The target was the Olee1-like protein of Betula pendula.

Target sequence: ESRFFVEGKVYCDNCRTQFVTKLSTYMKGAKVSLECRNREGGTLIYSSDSETDKSGTYRIPVDGDHEEEICEIALKKSSDPDCSEVSKDPFLKKSARISLTKNNGISTPVRLANPLGFMKKKPLPECAKALRELGMNPDDVIQ

Starting antibody Fv, with VH and VL each numbered sequentially: VH: QVQLVQSGAEVKKPGASVKVSCKASGYSLTKYFMHWVRQAPGQGLEWMGYISLKSGGTKYNEKFRGKATMTSDTSASTAYMELSSLRSDDTAVYYCARSFIRRPELDYWGQGTTVTVSS VL: DIVMTQSPSTLSASVGDRVTITCKASQDIFAMLAWYQQKPGKAPKLLISDGDDLESGVPSRFSGSGSGTEFTLTISSLQPDDFATYFCQQYGDQTVTFGQGTKLEIK

Modelled complex:
């Protein structure tokens, strides 16, 4: 009988880059949902809601093996009205995929989802400098 | 449909330089980077860096800084990668490959350009 | 720098076998990992992104799993077209690092 713990973080995307930077801040009280759907019709099979703690971390216990399902963590509601935009870019993944099976040679029950972020309304003034320190052109990466 | 078409094979002597091209078509360039990846004979894949075809902005793997120069011609939808001071261990297949700018998975690849450096 | 280590380096298997290839990261990359297939003389082909997200057109016998530092690529029933070299790639730090590759050979 399989039991998993899905963990991940929700951040405020202060630079509107859709990846974590040193200016990103983790969000307490952000709401997420784990949703597992069948592979063919996308029918919702399993759902569990969660909320981030003071460190911006959610932890969702999940029972059973979900090998035949596509499981994702999706953002549901920001805890900060100034950082509540979800990207509408069709090329971005708006959810974090997570594998919930032990039939793949991985036995650890903790499964880490990719960080998800709500975007700040406007990028912080410091963002351009922070991105240049990473060797990036801010005009290429700030949305 | 997305296509990345690279220039043809090159044979060079040590000390020379070579410039490989990669022409992109079938997609809007504004949301993508063009990466360069090399593969020496019988070896794995090694990331060299990327360039934005919109802005010309670059990011290099530090191993290749000073050796490789990435440039672009936005009006021709073409990325270039120039290798200077060629040595025999620069012999490899050089690929261009595209990623979305916020997800550096390489979803489309050019056919590769073989550069052979022999004395 | 994040180091990606694949195992095994070479795997011999028969058509119909279930095979698993492992990729380990030197530090936590969450699920920021992609898998590629490369056939001789050809460019690599993206199979899986984000650890387990199958690219369009990739047969369902391919699956990915893992998070943190340990990831697997599984082929549930090996087909003749699957004999190739497989690479993992991390992007957890906005750079690209490949594993050294696993050559899957016919037994």

All structures and binding outcomes described here were computed, and none were measured.

## Variant 1

The combined VH L29->I, VH F100->Y and VL Q94->M change was predicted to be neutral for binding. VH Y100 still lay against target F91 and L92 and added a hydrogen bond to target D89. However, VH K31 lost its salt bridge to that aspartate, which may have offset the gain. VL M94 covered target F19 and M136 as glutamine had, and VH position 29 stayed off the interface. The starting design remained the running best.

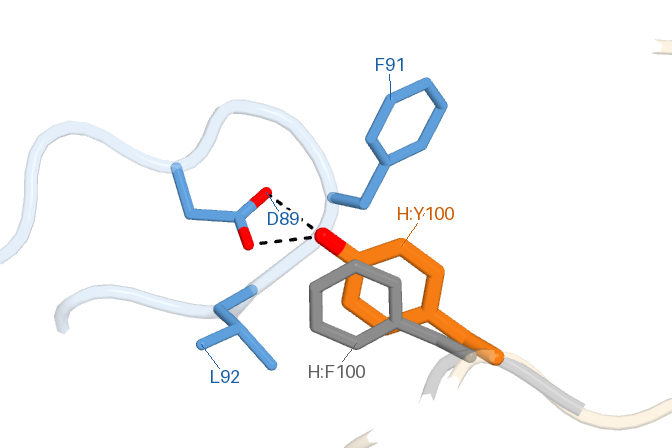
VH F100->Y, with the old side chain in gray, the new one in orange, and target D89, F91 and L92 in blue. In every panel, a dashed line is a polar contact in that particular model; some don't hold up in repeat predictions, and the text doesn't count them.

## Variant 2

The variant with VL F30->Q, A31->Q, D52->H and Q94->I was predicted to bind the target worse. VL Q31 added hydrogen bonds to the target backbone at R97 and L112, while VL Q30 and I94 kept their predecessors' partners. VL H52 rested on target S99, giving up the aspartate's salt bridge to target R97. That lost charge pair may have contributed, although no replacement was tested alone. None was kept.

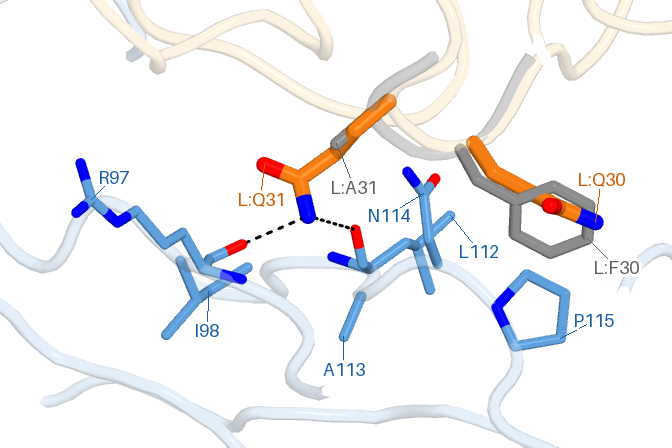
VL F30->Q and A31->Q with target R97, L112, N114 and P115.

## Variant 3

Pairing VH F100->Y with VL Q94->F did not move predicted binding. The tyrosine again hydrogen-bonded to target D89 as the VH K31 salt bridge disappeared. VL F94 met the same target residues as glutamine, F19 and M136, so the ring reached no new partner. The starting design was retained.

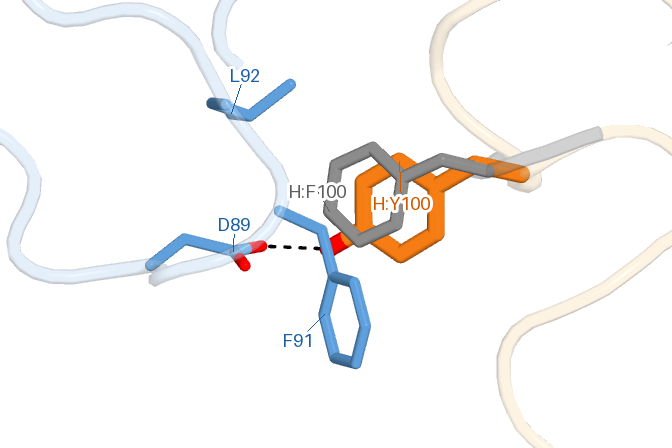
VH F100->Y beside target D89, F91 and L92.

## Variant 4

The variant carrying VH F100->Y, VH P104->L, VL D53->N and VL Q94->F performed better than the running best in the predictions. VL F94 now reached target L134 as well as F19 and M136. VL N53 exchanged salt bridges with target K93 and R97 for hydrogen bonds to R97 and the K94 backbone.

Only VH L104 and VL N53 distinguished this design from variant 3, pointing to one or both. VH position 104 had no stable target contact before or after, but removing proline may have let CDR-H3 settle differently. This variant became the running best.

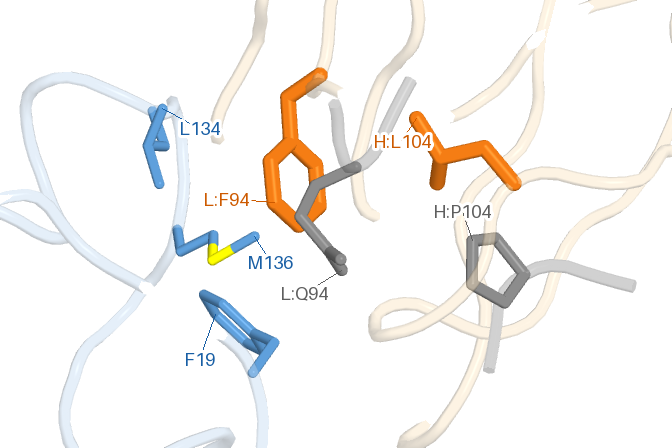
VL Q94->F and VH P104->L, shown with target F19, L134 and M136.

## Variant 5

With VL I29->F, D50->M, N53->Q and F94->M, modelled binding was weaker than in the running best. The longer VL Q53 lost the hydrogen bonds to target K94 and R97, and VL M94 did not reach target L134. VL positions 29 and 50 had little contact in either form. The antibody also shifted on the target, making the cause hard to assign, and the replacements were dropped.

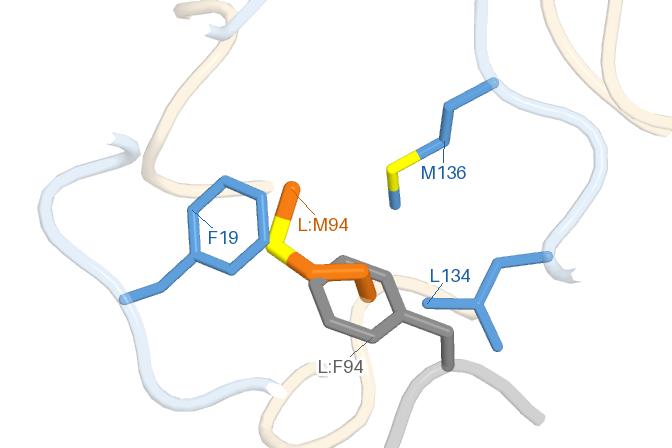
VL F94->M near target F19, L134 and M136.

## Variant 6

VH K54->Y, VH G57->R and VL M32->Y together gave a loss in predicted affinity. VH Y54 still touched target D140 but could not form lysine's salt bridge, a possible cost at this acidic site. Added packing of VH R57 against target N137 and of VL Y32 against target P115 did not rescue the variant. Variant 4 stayed the running best.

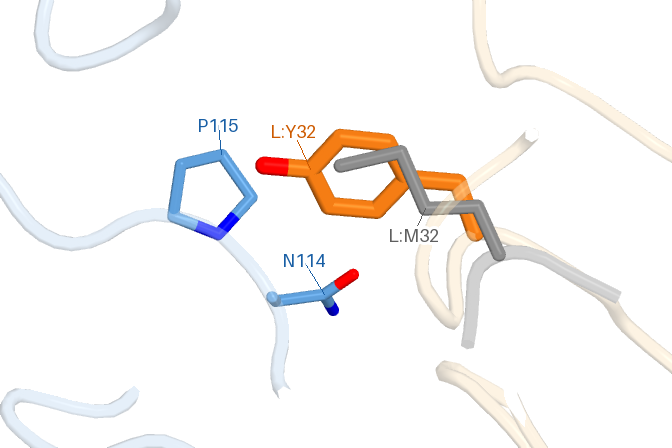
VL M32->Y with target N114 and P115.

## Variant 7

The VH S55->M and R103->E change was computed to be neutral for binding. VH M55 settled against target N137, while the salt bridge from VH K54 to target D140 was lost. VH position 103 only grazed the target with either charge, which may explain why the reversal was tolerated. Neither replacement was carried forward.

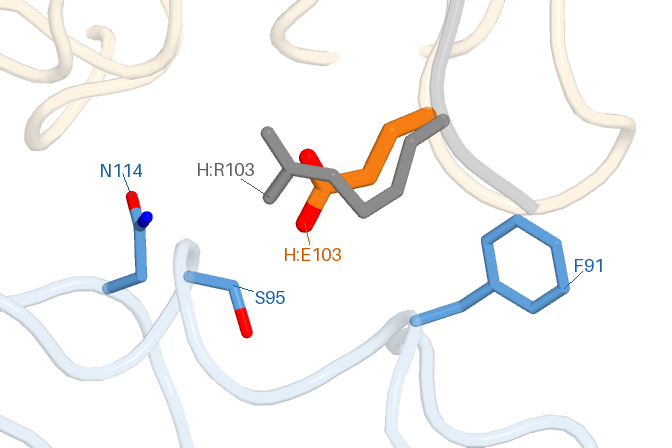
VH R103->E with target F91, S95 and N114.

## Variant 8

The VH S28->D and VL G51->A variant was expected to bind about as well as the running best. Neither position engaged the target consistently before or after. Elsewhere, VH S52 and S55 gained hydrogen bonds to target D140, while contacts with target L134 and M136 were lost, apparently an even trade. Variant 4 was retained.

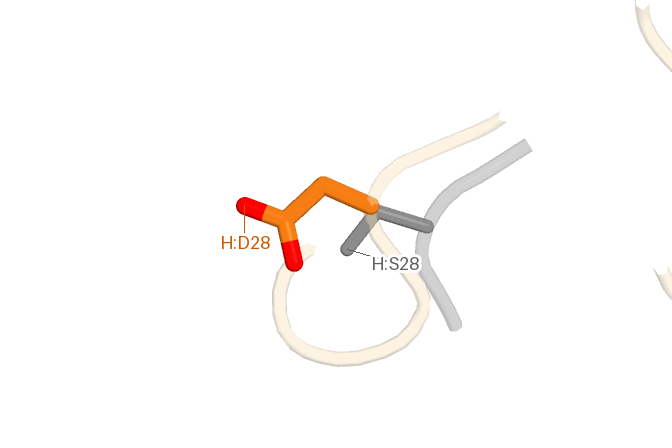
VH S28->D, with no target residue near enough to be drawn.

## Variant 9

Combining VH L29->I, M34->I and S52->N slightly improved predicted binding. Neither isoleucine held a target contact, and VH N52 only brushed target G135 and D140, so direct contacts did not explain the gain. The effect may have been indirect: VH I101 gained packing against target M136 and D140, although VH K54 lost its salt bridge. This variant became the running best.

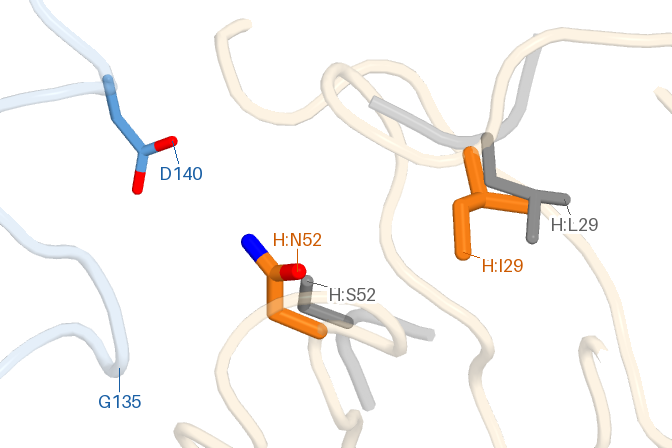
VH S52->N and L29->I, shown with target G135 and D140.

## Variant 10

The variant with VH I29->F, VH Y100->F, VL N53->D and VL F94->Q was predicted to perform on par with the running best. VH F100 lacked the hydrogen bond to target D89, VL D53 recovered salt bridges to target K93 and R97, and VL Q94 kept contact with target F19 and L134.

Undoing most of variant 4 at no evident cost suggested that its remaining replacement, VH P104->L, mattered, though it was never tested alone. Variant 9 remained the running best.

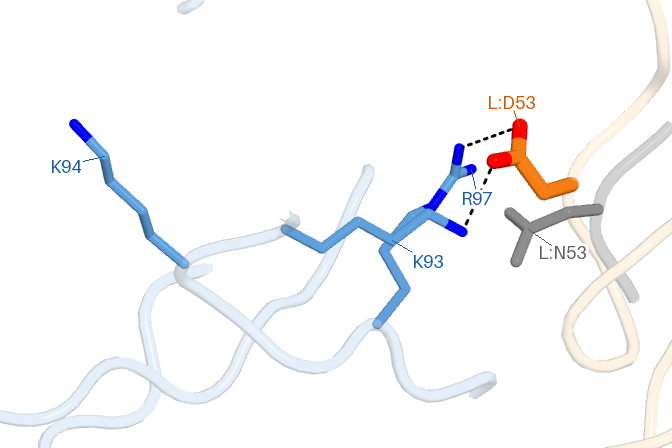
VL N53->D with target K93, K94 and R97.

## Variant 11

In the VH S55->W, VH R102->Y and VL I29->Y variant, computed binding was weaker than in the running best. VH Y102 lay against target F19, L92 and V141 but lacked arginine's hydrogen bond to the target T17 backbone. The antibody moved, and VH Y100 lost its hold on target D89 and F91. These losses may have outweighed a new hydrogen bond from VH W55 to target D140. VL Y29 made no lasting contact, and the variant was discarded.

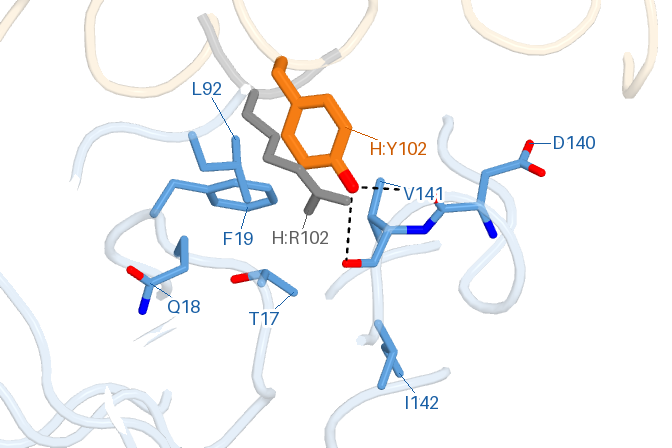
VH R102->Y among target T17, F19, L92, D140 and V141.

## Variant 12

The VH Y100->L, VL A31->R and VL N53->D change was neutral for predicted binding. VH L100 kept contact with target F91 but lost the hydrogen bond to target D89. VL R31 extended along target L112 to N114 and bonded to the R97 backbone, while VL D53 traded its hydrogen bonds for a salt bridge with target K94. Gains and losses appeared to balance, and variant 9 was kept.

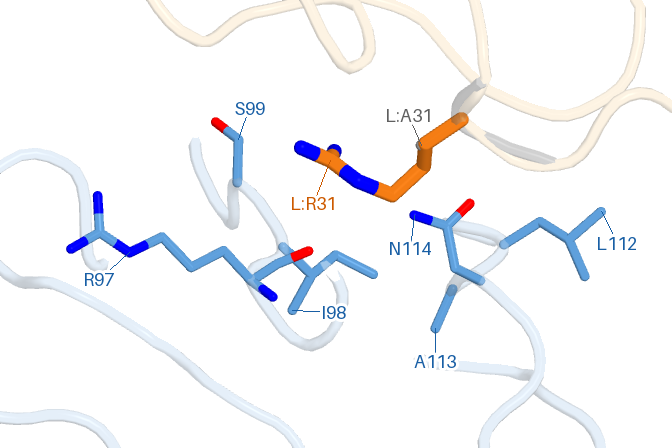
VL A31->R with target R97, L112, A113 and N114.

## Variant 13

The VH L53->M and E105->L variant was predicted to bind slightly better. Neither new side chain had a stable target contact, and VH E105 had only skimmed target K94, so the benefit was probably indirect. VH N52 gained hydrogen bonds to target D140 and the G135 backbone, and VH K31 met target F91, while VL lost polar contacts with target K94. Both replacements were carried into the new running best.

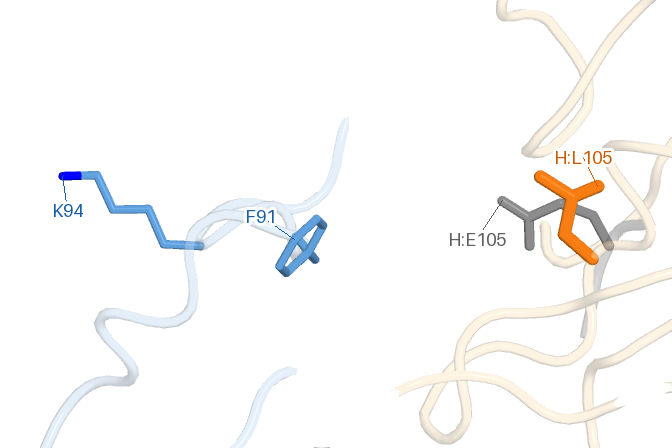
VH E105->L with target F91 and K94.

## Variant 14

VH R102->F, VL D28->W and VL F94->V together gave a large loss in predicted affinity. VH F102 made broad nonpolar contact, but arginine's salt bridge to target D89 and its hydrogen bonds to the target backbone at T17 and D140 were gone. The smaller VL V94 lost target F19, while VL W28 leaned on target L112.

As in variant 11, a ring seemed a poor substitute for the polar tip of VH R102, although other replacements accompanied it both times. Variant 13 stayed the running best.

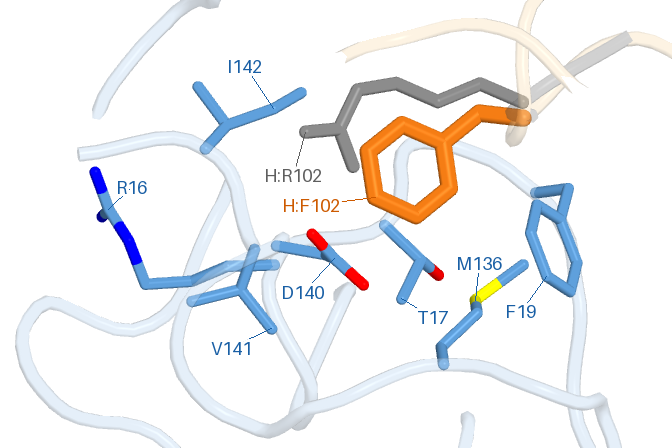
VH R102->F among target T17, F19, M136, D140, V141 and I142.

## Variant 15

Introducing VH I34->M, VH Y100->F, VL N53->D and VL F94->Q left modelled binding about where it was. VH F100 held target F91 and L92 without the bond to D89, and VL Q94 held target F19 without L134. Salt bridges from VL D53 to target K93 and R97 may have compensated. VH position 34 remained off the interface, and the running best was unchanged.

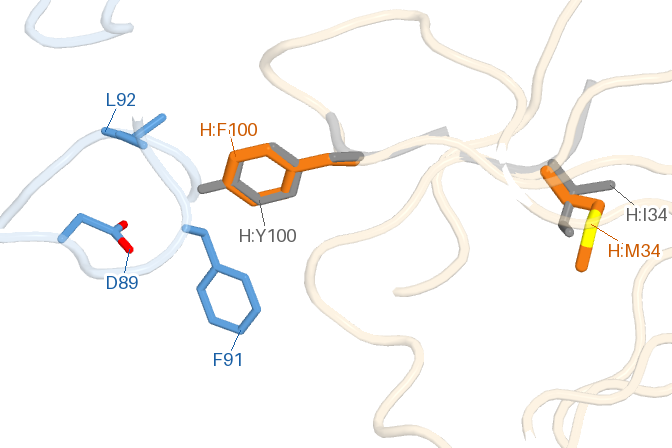
VH Y100->F and I34->M, shown with target D89, F91 and L92.

## Variant 16

The variant with VH S28->N, VH M53->L, VL M32->Q and VL N53->D performed on par with the running best in the predictions. VL Q32 exchanged packing against target N114 and P115 for a backbone hydrogen bond to N114. VL D53 paired with target K93 and R97, which asparagine had scarcely reached, but the variant showed no net benefit. Neither VH position engaged the target, and the replacements were not kept.

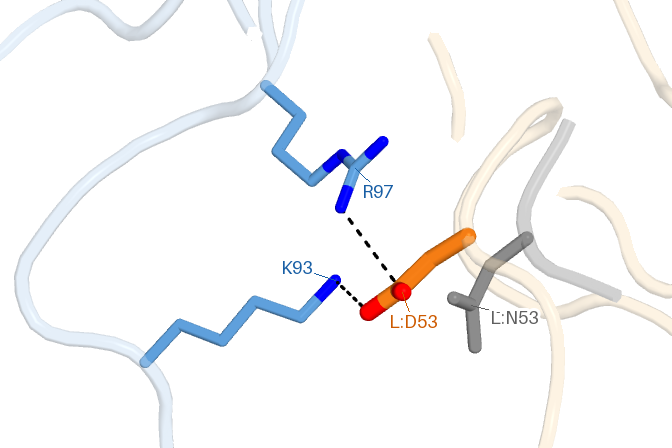
VL N53->D with target K93 and R97.

## The best design and what the predictions favored

Variant 13 was the best design overall and was predicted to bind far better than the start. It carried VH L29->I, M34->I, S52->N, L53->M, F100->Y, P104->L and E105->L, together with VL D53->N and Q94->F.

Final sequence: VH: QVQLVQSGAEVKKPGASVKVSCKASGYSITKYFIHWVRQAPGQGLEWMGYINMKSGGTKYNEKFRGKATMTSDTSASTAYMELSSLRSDDTAVYYCARSYIRRLLLDYWGQGTTVTVSS VL: DIVMTQSPSTLSASVGDRVTITCKASQDIFAMLAWYQQKPGKAPKLLISDGDNLESGVPSRFSGSGSGTEFTLTISSLQPDDFATYFCQQYGDFTVTFGQGTKLEIK

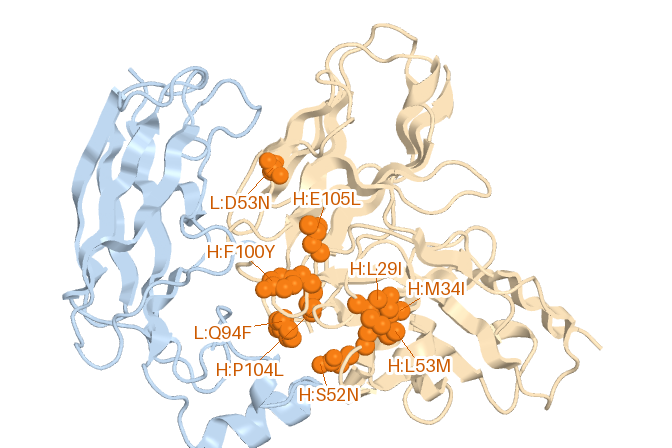
The final complex, with the target in pale blue, the binder in pale orange and side chains that differ from the start as orange spheres.

The predictions favored arginine at VH 102, where one side chain paired with target D89, bonded to the T17 and D140 backbone, and lay against F19, L92, V141 and I142. Beside it, VH I101 covered target M136 and D140, and VH 100 accepted tyrosine, phenylalanine or leucine against target F91. In CDR-H2, the hydrogen-bonding VH N52 and positively charged VH K54 suited the target's acidic stretch at D139 and D140, while aromatic VH F33 and Y50 covered target M136 and L134. Leucines at VH 104 and 105 accompanied predicted gains without stable target contacts, possibly by shaping the loop.

On VL, nonpolar F30 and M32 covered target N114 and P115, D50 paired with target K93, and framework S65 and S67 bonded to the target backbone at N104 and L112. VL 53 accepted asparagine or aspartate, and VL 94 accepted phenylalanine or glutamine against target F19.

The predictions argued most strongly against an aromatic residue at VH 102. More tentatively, they disfavored removing the charge at VH K54, VL D50 or VL D52, and placing a beta-branched residue at VL 94. Each of these cautions rested on variants with several replacements. Extra packing from bulkier side chains generally did not make up for lost polar contacts.